Single substitutions in a minibinder against a bacterial FCP1 homology domain

Target, an FCP1 homology domain-containing protein from Pseudomonadota: MNPSILFLDFDGVLHPVGGASSAGLFCRLPLFESLLREPEFLQVSIVITSTWREVYPLDRLLALFSLDIRPRVIGTTPVHKDEDRSFVRYREICAWLKIHPEVKRWVIVDDAVDQFPSDKRANLVCTDPWIGLESESLHALRQRLSDNPDKSAAAQIPLPL

Starting minibinder, 89 residues: VADREEIIEELRERFEAFMRRYGSLPPPDSSRSGDGPFDDFFHRLAYAEVIFRKFVRYDFSEKNARRFFAELDNLTQAMEELVEEALAQ

Folding the sequences together gives this model.
Amino acid sequence: MNPSILFLDFDGVLHPVGGASSAGLFCRLPLFESLLREPEFLQVSIVITSTWREVYPLDRLLALFSLDIRPRVIGTTPVHKDEDRSFVRYREICAWLKIHPEVKRWVIVDDAVDQFPSDKRANLVCTDPWIGLESESLHALRQRLSDNPDKSAAAQIPLPL
Amino acid sequence: VADREEIIEELRERFEAFMRRYGSLPPPDSSRSGDGPFDDFFHRLAYAEVIFRKFVRYDFSEKNARRFFAELDNLTQAMEELVEEALAQ
Repeated sequence: MNPSILFLDFDGVLHPVGGASSAGLFCRLPLFESLLREPEFLQVSIVITSTWREVYPLDRLLALFSLDIRPRVIGTTPVHKDEDRSFVRYREICAWLKIHPEVKRWVIVDDAVDQFPSDKRANLVCTDPWIGLESESLHALRQRLSDNPDKSAAAQIPLPL
Repeated sequence: VADREEIIEELRERFEAFMRRYGSLPPPDSSRSGDGPFDDFFHRLAYAEVIFRKFVRYDFSEKNARRFFAELDNLTQAMEELVEEALAQ
């Protein structure tokens, strides 16, 4: 069974974090949307993990995406408000997965590798924050979205303690 | 711990200065065709808050701190360019 959920970060993924002033925000979004339009990946739904979900309401986040992609953006991860700063991104994803036990396979796209415990990175496609999505990371993303679990012994991300 | 709090305070001060400078400006005139400057201006205003929220919430490292300051510097430069373009009209 191919992954059905993609957890999507924005900064360092859809645009470079240290990009030049001429680079528009969300400049990598068209590349990401082109991948989502490939027939092989039409089953993939998007869950937004980005801190932008704390600043924009969901309707405003949806407006960033092309009209055909918007129905595939199904929500956001919970925002943890406690003072524990360790692995915040990982813990928020695990909280979403806990309330969606029907989801068996997923992929994570994020640049903040230190937000994931070193033994919990099996589903992570990590981008270079200064570049964002590009040919190499898009290739890695395609591989993850096509990955057959019978051919790989990759472990799923376990729920937090 | 004092080291972390000093760096957080510096970023907060830069964020607040950013918001004082740009947050009270009127958005670009919506009567213009193309709407790009308004969208970019609005998104960059929100991005300043995104940067500050990430830094306060995430486990801190010196490498990450330098990255967040660089993000805010680049964002400030982009906003100055938008403001200068608007004034040139």

The site on the target comprised loops bearing D9, D11 and D111, the stretch from H15 to F26, a patch from T51 to Y56, and a region around V88, R89 and Q115. The binder met it mainly through helix 2, with further contacts from helix 3. All structures and binding effects described here were predicted by computation, not measured. Each candidate was made from the best design so far, the incumbent, and compared with it.

1. A46N replaced an alanine in binder helix 2 that rested against target W52 and Y56. The substitution was predicted to destabilize the complex severely. No reliable pose emerged, probably because a larger, polar amide fitted poorly against these aromatic rings.

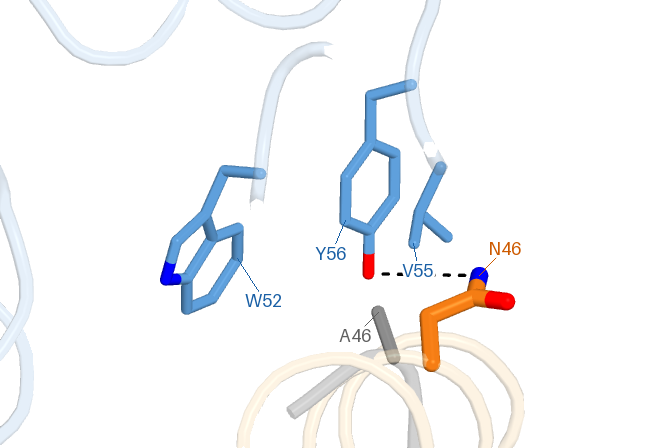
A46N beside target W52, V55 and Y56, with the old side chain gray, the new one orange and target residues blue. Each close-up shows one of several predicted models, with close polar atoms joined by dashes; the text follows the consensus of the predictions, so the two can differ.

2. V56E altered a helix 2 residue whose backbone hydrogen-bonded to target R85. Predicted binding was essentially unchanged, and the incumbent stayed. That bond, which needed no particular side chain, persisted, and binder Y58 gained a hydrogen bond to target T51.

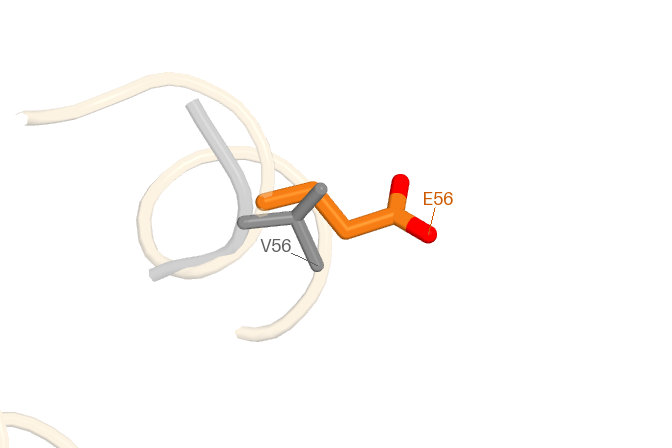
V56E, with no target residue near enough to be drawn.

3. Y47G removed a helix 2 ring that lay against target D11, L25 and W52. This candidate came out far behind in the prediction and could not be placed with confidence. Glycine presumably left a cavity and may also have weakened the helix.

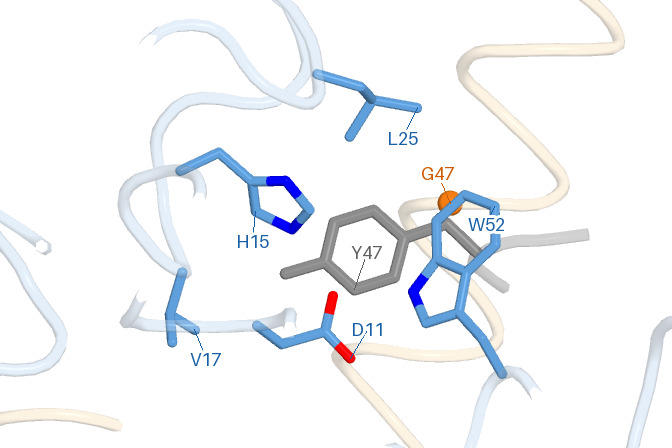
Y47G with target D11, H15, V17, L25 and W52.

4. R53Y exchanged a binder arginine in helix 2 that contacted target T51 and formed a salt bridge with target E54. The change was expected to reduce affinity sharply. No dependable pose was found, plausibly because a rigid, neutral ring could not replace a flexible cation beside the glutamate.

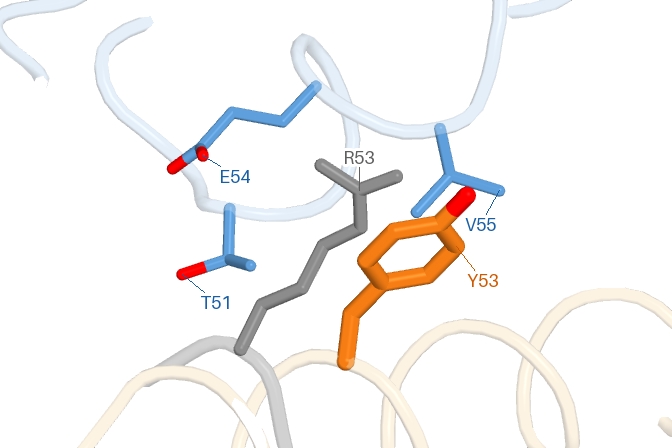
R53Y with target T51, E54 and V55.

5. Y47N returned to the tyrosine seated against target D11, L25 and W52. It was far inferior by the score, again without a credible pose. Asparagine, like glycine, probably offered too little surface to fill the space left by the ring.

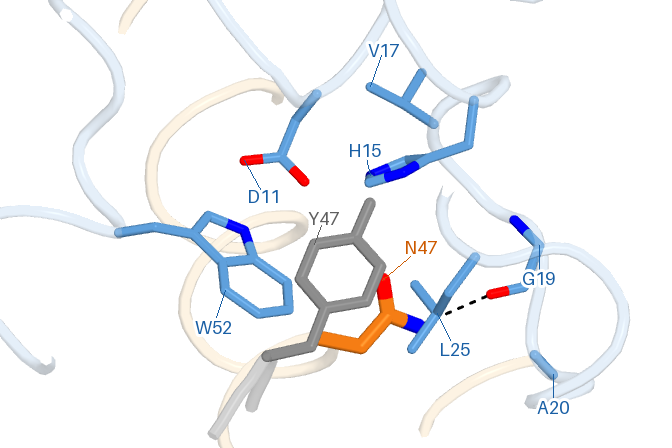
Y47N among target residues including D11, L25 and W52.

6. V50A trimmed a helix 2 valine in contact with target T51, W52 and V55. It was predicted to boost binding and became the incumbent. Alanine gave up V55, kept the other contacts and added a backbone hydrogen bond to T51. Binder I51 now met target D11, while binder K54 traded its salt bridge with D11 for bridges to target D9 and D111 and left T51. Binder R44 loosened from target L25. The smaller side chain apparently let the helix settle closer.

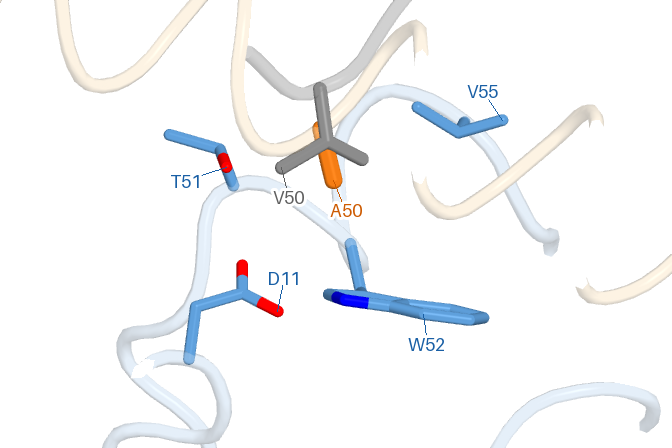
V50A with target D11, T51, W52 and V55.

7. R44W replaced the helix 2 arginine that now only grazed target L25. The candidate came out behind in the prediction. Yet tryptophan lay against target A20, S21 and L25, and binder I51, K63 and E71 gained contacts too, so the contacts did not explain the decline.

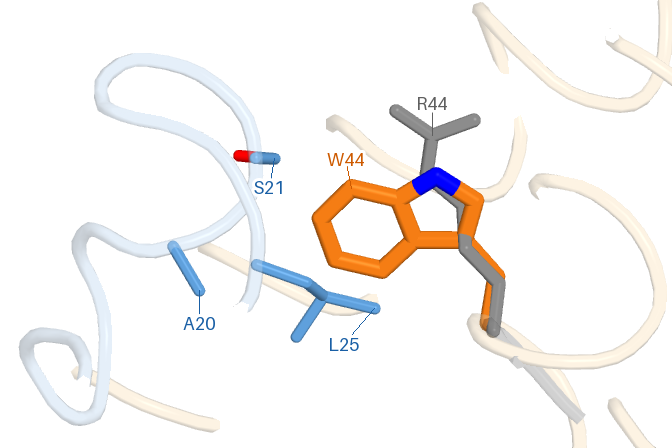
R44W with target A20, S21 and L25.

8. A70I enlarged a helix 3 residue that had no persistent contact with the target. Affinity was expected to stay about the same, and the substitution was not kept. Isoleucine merely brushed target G18, probably burying too little surface to matter.

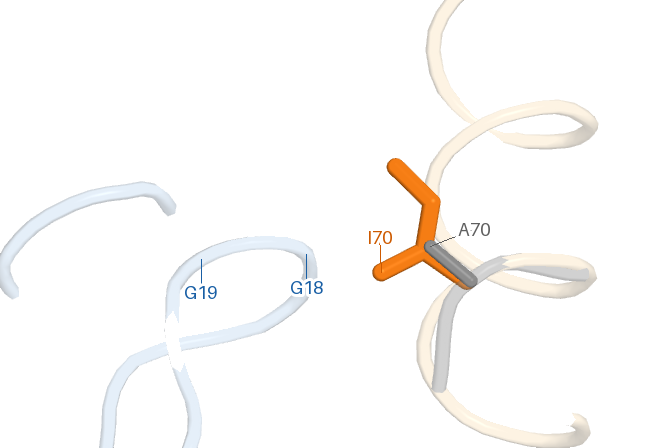
A70I with target G18 and G19.

9. Y58M changed a tyrosine at the end of helix 2 that touched target T51, V88, R89 and E92, hydrogen-bonding to E92 and, through its backbone, to Q115. The substitution was expected to enhance affinity and joined V50A in the incumbent. Methionine nestled against V88, R89 and Q115 and kept the backbone bond. Binder D59 gained packing and a hydrogen bond with Q115, although binder R57 lost its salt bridge to target E54. A flexible, nonpolar chain may have suited this niche better than a rigid ring.

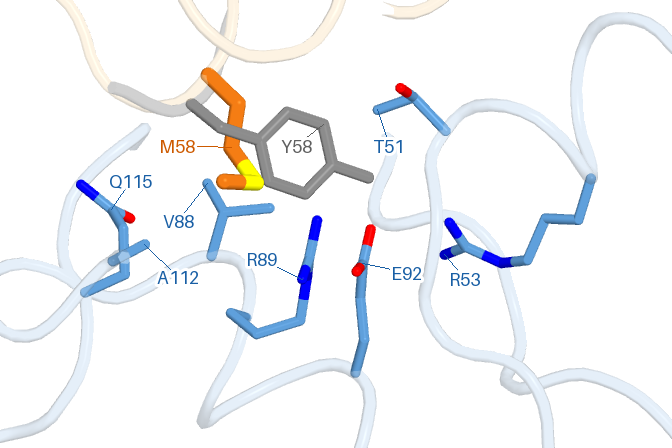
Y58M among target residues including V88, R89, E92 and Q115.

10. R44W was tried on the new incumbent, where the arginine still made only glancing contact with target L25. It was predicted to diminish binding here as well. Tryptophan again covered target A20, S21 and L25, and binder Y47, R67 and E71 added contacts. Losing a positive charge near an acidic site was one possible cause that the contacts could not confirm.

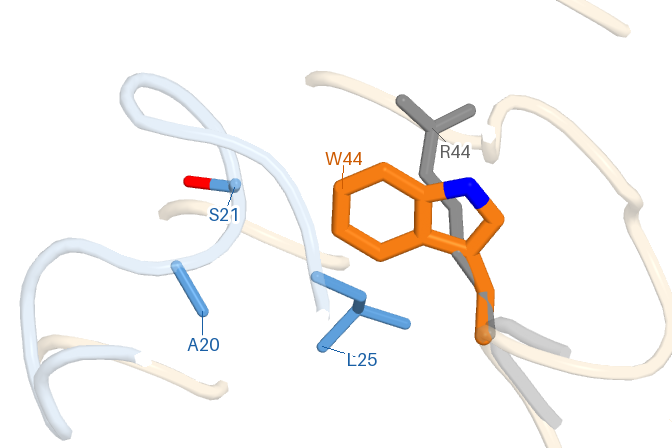
R44W on the later incumbent, with target A20, S21 and L25.

11. K54Q neutralized the helix 2 lysine that formed salt bridges with target D9 and D111 and hydrogen-bonded to the D11 backbone. A large loss of affinity was predicted. Glutamine only skimmed target D11, T51, R89 and A112, and binder Y47, F55 and D59 each lost an interaction. The aspartate cluster most likely needed a positive partner.

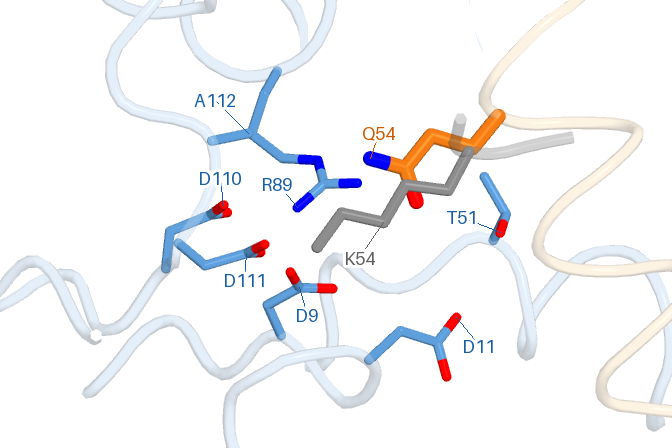
K54Q among target residues including D9, D11 and D111.

12. R53K swapped one cation for another at the binder position touching target T51 and paired with E54. It was level by the score and was not adopted. Lysine reproduced both the packing and the salt bridge. Set beside R53Y, this suggested that a flexible, positive chain mattered more than arginine itself.

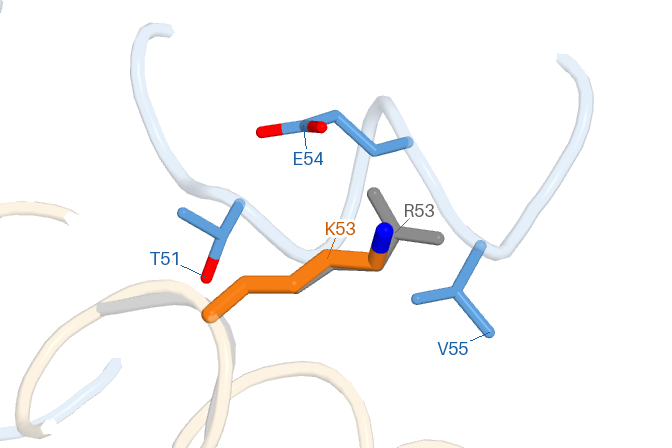
R53K with target T51, E54 and V55.

13. A78E placed an acid on helix 3, where alanine no longer held any lasting target contact. The prediction showed no clear difference, so alanine remained. Glutamate scarcely reached target S21, consistent with a peripheral position.

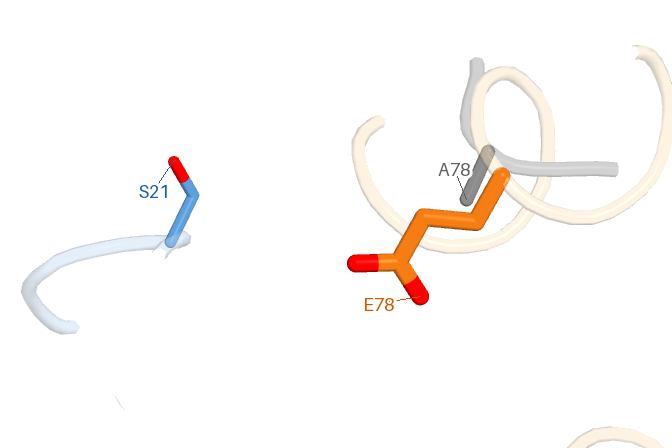
A78E with target S21.

14. F38Y added a hydroxyl to a binder loop ring that sat on target L25, F26 and L64. The complex was predicted to be about as stable as before, and the incumbent stood. Tyrosine preserved the packing and hydrogen-bonded to the L64 backbone, a gain perhaps offset by the cost of taking the hydroxyl out of water.

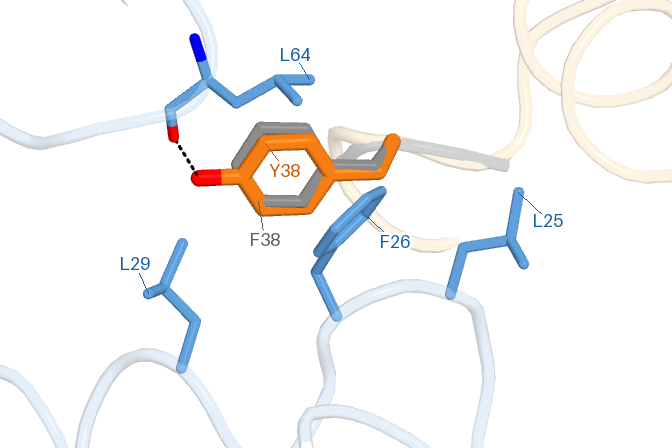
F38Y with target L25, F26, L29 and L64.

15. V56L lengthened a helix 2 valine that by now had no regular contact with the target. It was predicted to destabilize the complex greatly. Leucine just reached target R85. Binder M58 lost target V88 and R89, and binder F55 lost target V17, although binder Y47 and R57 gained contacts. The end of the helix may have shifted, but size alone was an unlikely cause, since glutamate had been tolerated here in the starting design.

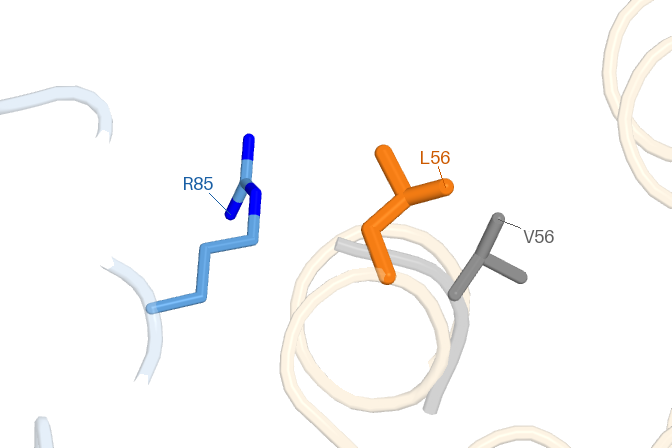
V56L with target R85.

16. R4E reversed a charge in binder helix 1, at a residue with no sustained target contact. The candidate was inferior by the score. Glutamate made no lasting contact either, but binder M58 lost target R89, and binder D59 left target Q115 and lay near the like-charged D111. Binder R57 regained its bridge to target E54. Any effect was probably indirect, through overall charge or helix packing.

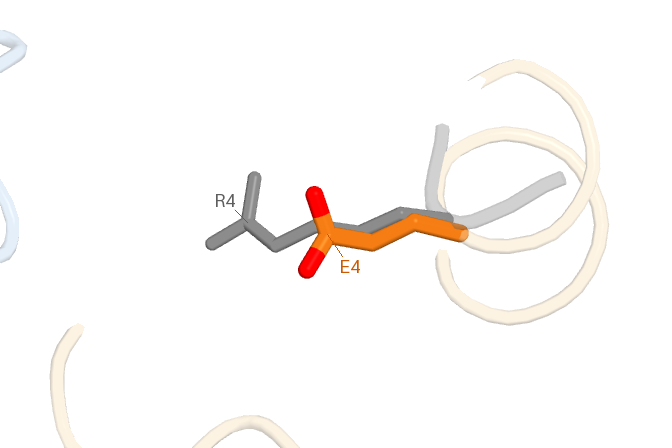
R4E, with no target residue within drawing range.

17. D39E extended a binder loop aspartate that hydrogen-bonded to the backbone of target L25. Expected affinity hardly moved, and the substitution was set aside. Glutamate kept no consistent contact, implying that this bond contributed little.

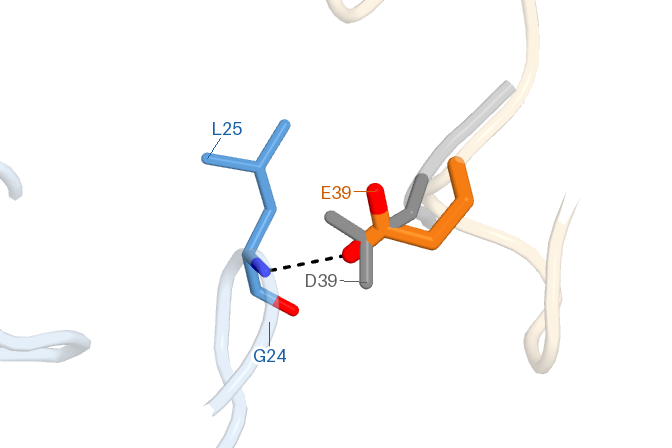
D39E with target G24 and L25.

18. E49W replaced a helix 2 glutamate lying against target V55. It came out far behind in the prediction. Tryptophan still touched V55, but binder Y47, F55 and M58 lost target H15, V17 and V88, respectively, despite new salt bridges from binder R57 to target E54 and E92. The bulky ring may have pushed the helix out of its seat.

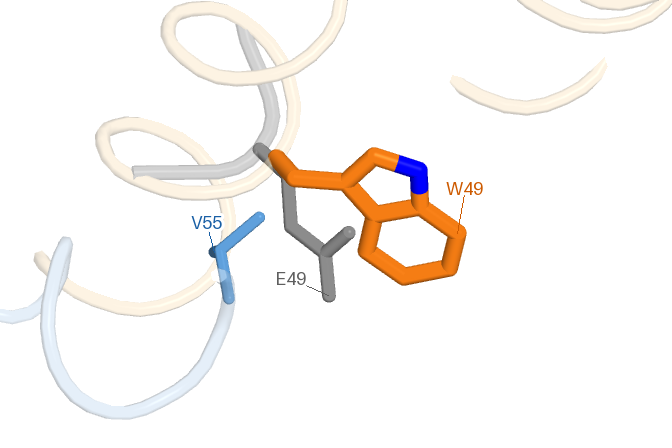
E49W with target V55.

The best design overall was V50A+Y58M, which was far superior to the start by the score and had a confidently predicted interface.

Final minibinder: VADREEIIEELRERFEAFMRRYGSLPPPDSSRSGDGPFDDFFHRLAYAEAIFRKFVRMDFSEKNARRFFAELDNLTQAMEELVEEALAQ

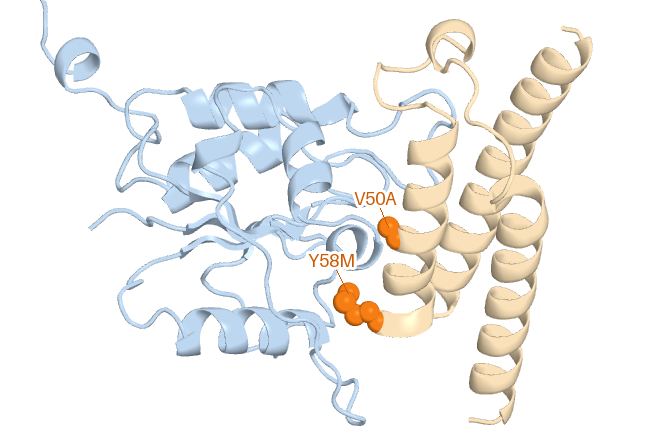
The final complex, with the target pale blue, the binder pale orange and the side chains that differ from the start as orange spheres.

The predictions favored a binder whose helix 2 lay close against the target. They called for small residues at binder positions 46 and 50, facing target W52, and a large ring at 47, spanning target D11, H15, V17, L25 and W52. Positive charge was favored at binder 54, for target D9 and D111, and at binder 53, where arginine or lysine could pair with target E54. Methionine was preferred to tyrosine at binder 58, against target V88, R89 and Q115, and either phenylalanine or tyrosine served at 38. The substitutions tried at binder 39, 70 and 78 made little difference. The predictions argued against asparagine at binder 46, shrinking 47, removing the charge at 53 or 54, tryptophan at 44 or 49, leucine at 56 and glutamate at 4. Added contacts alone were no guarantee of better predicted binding.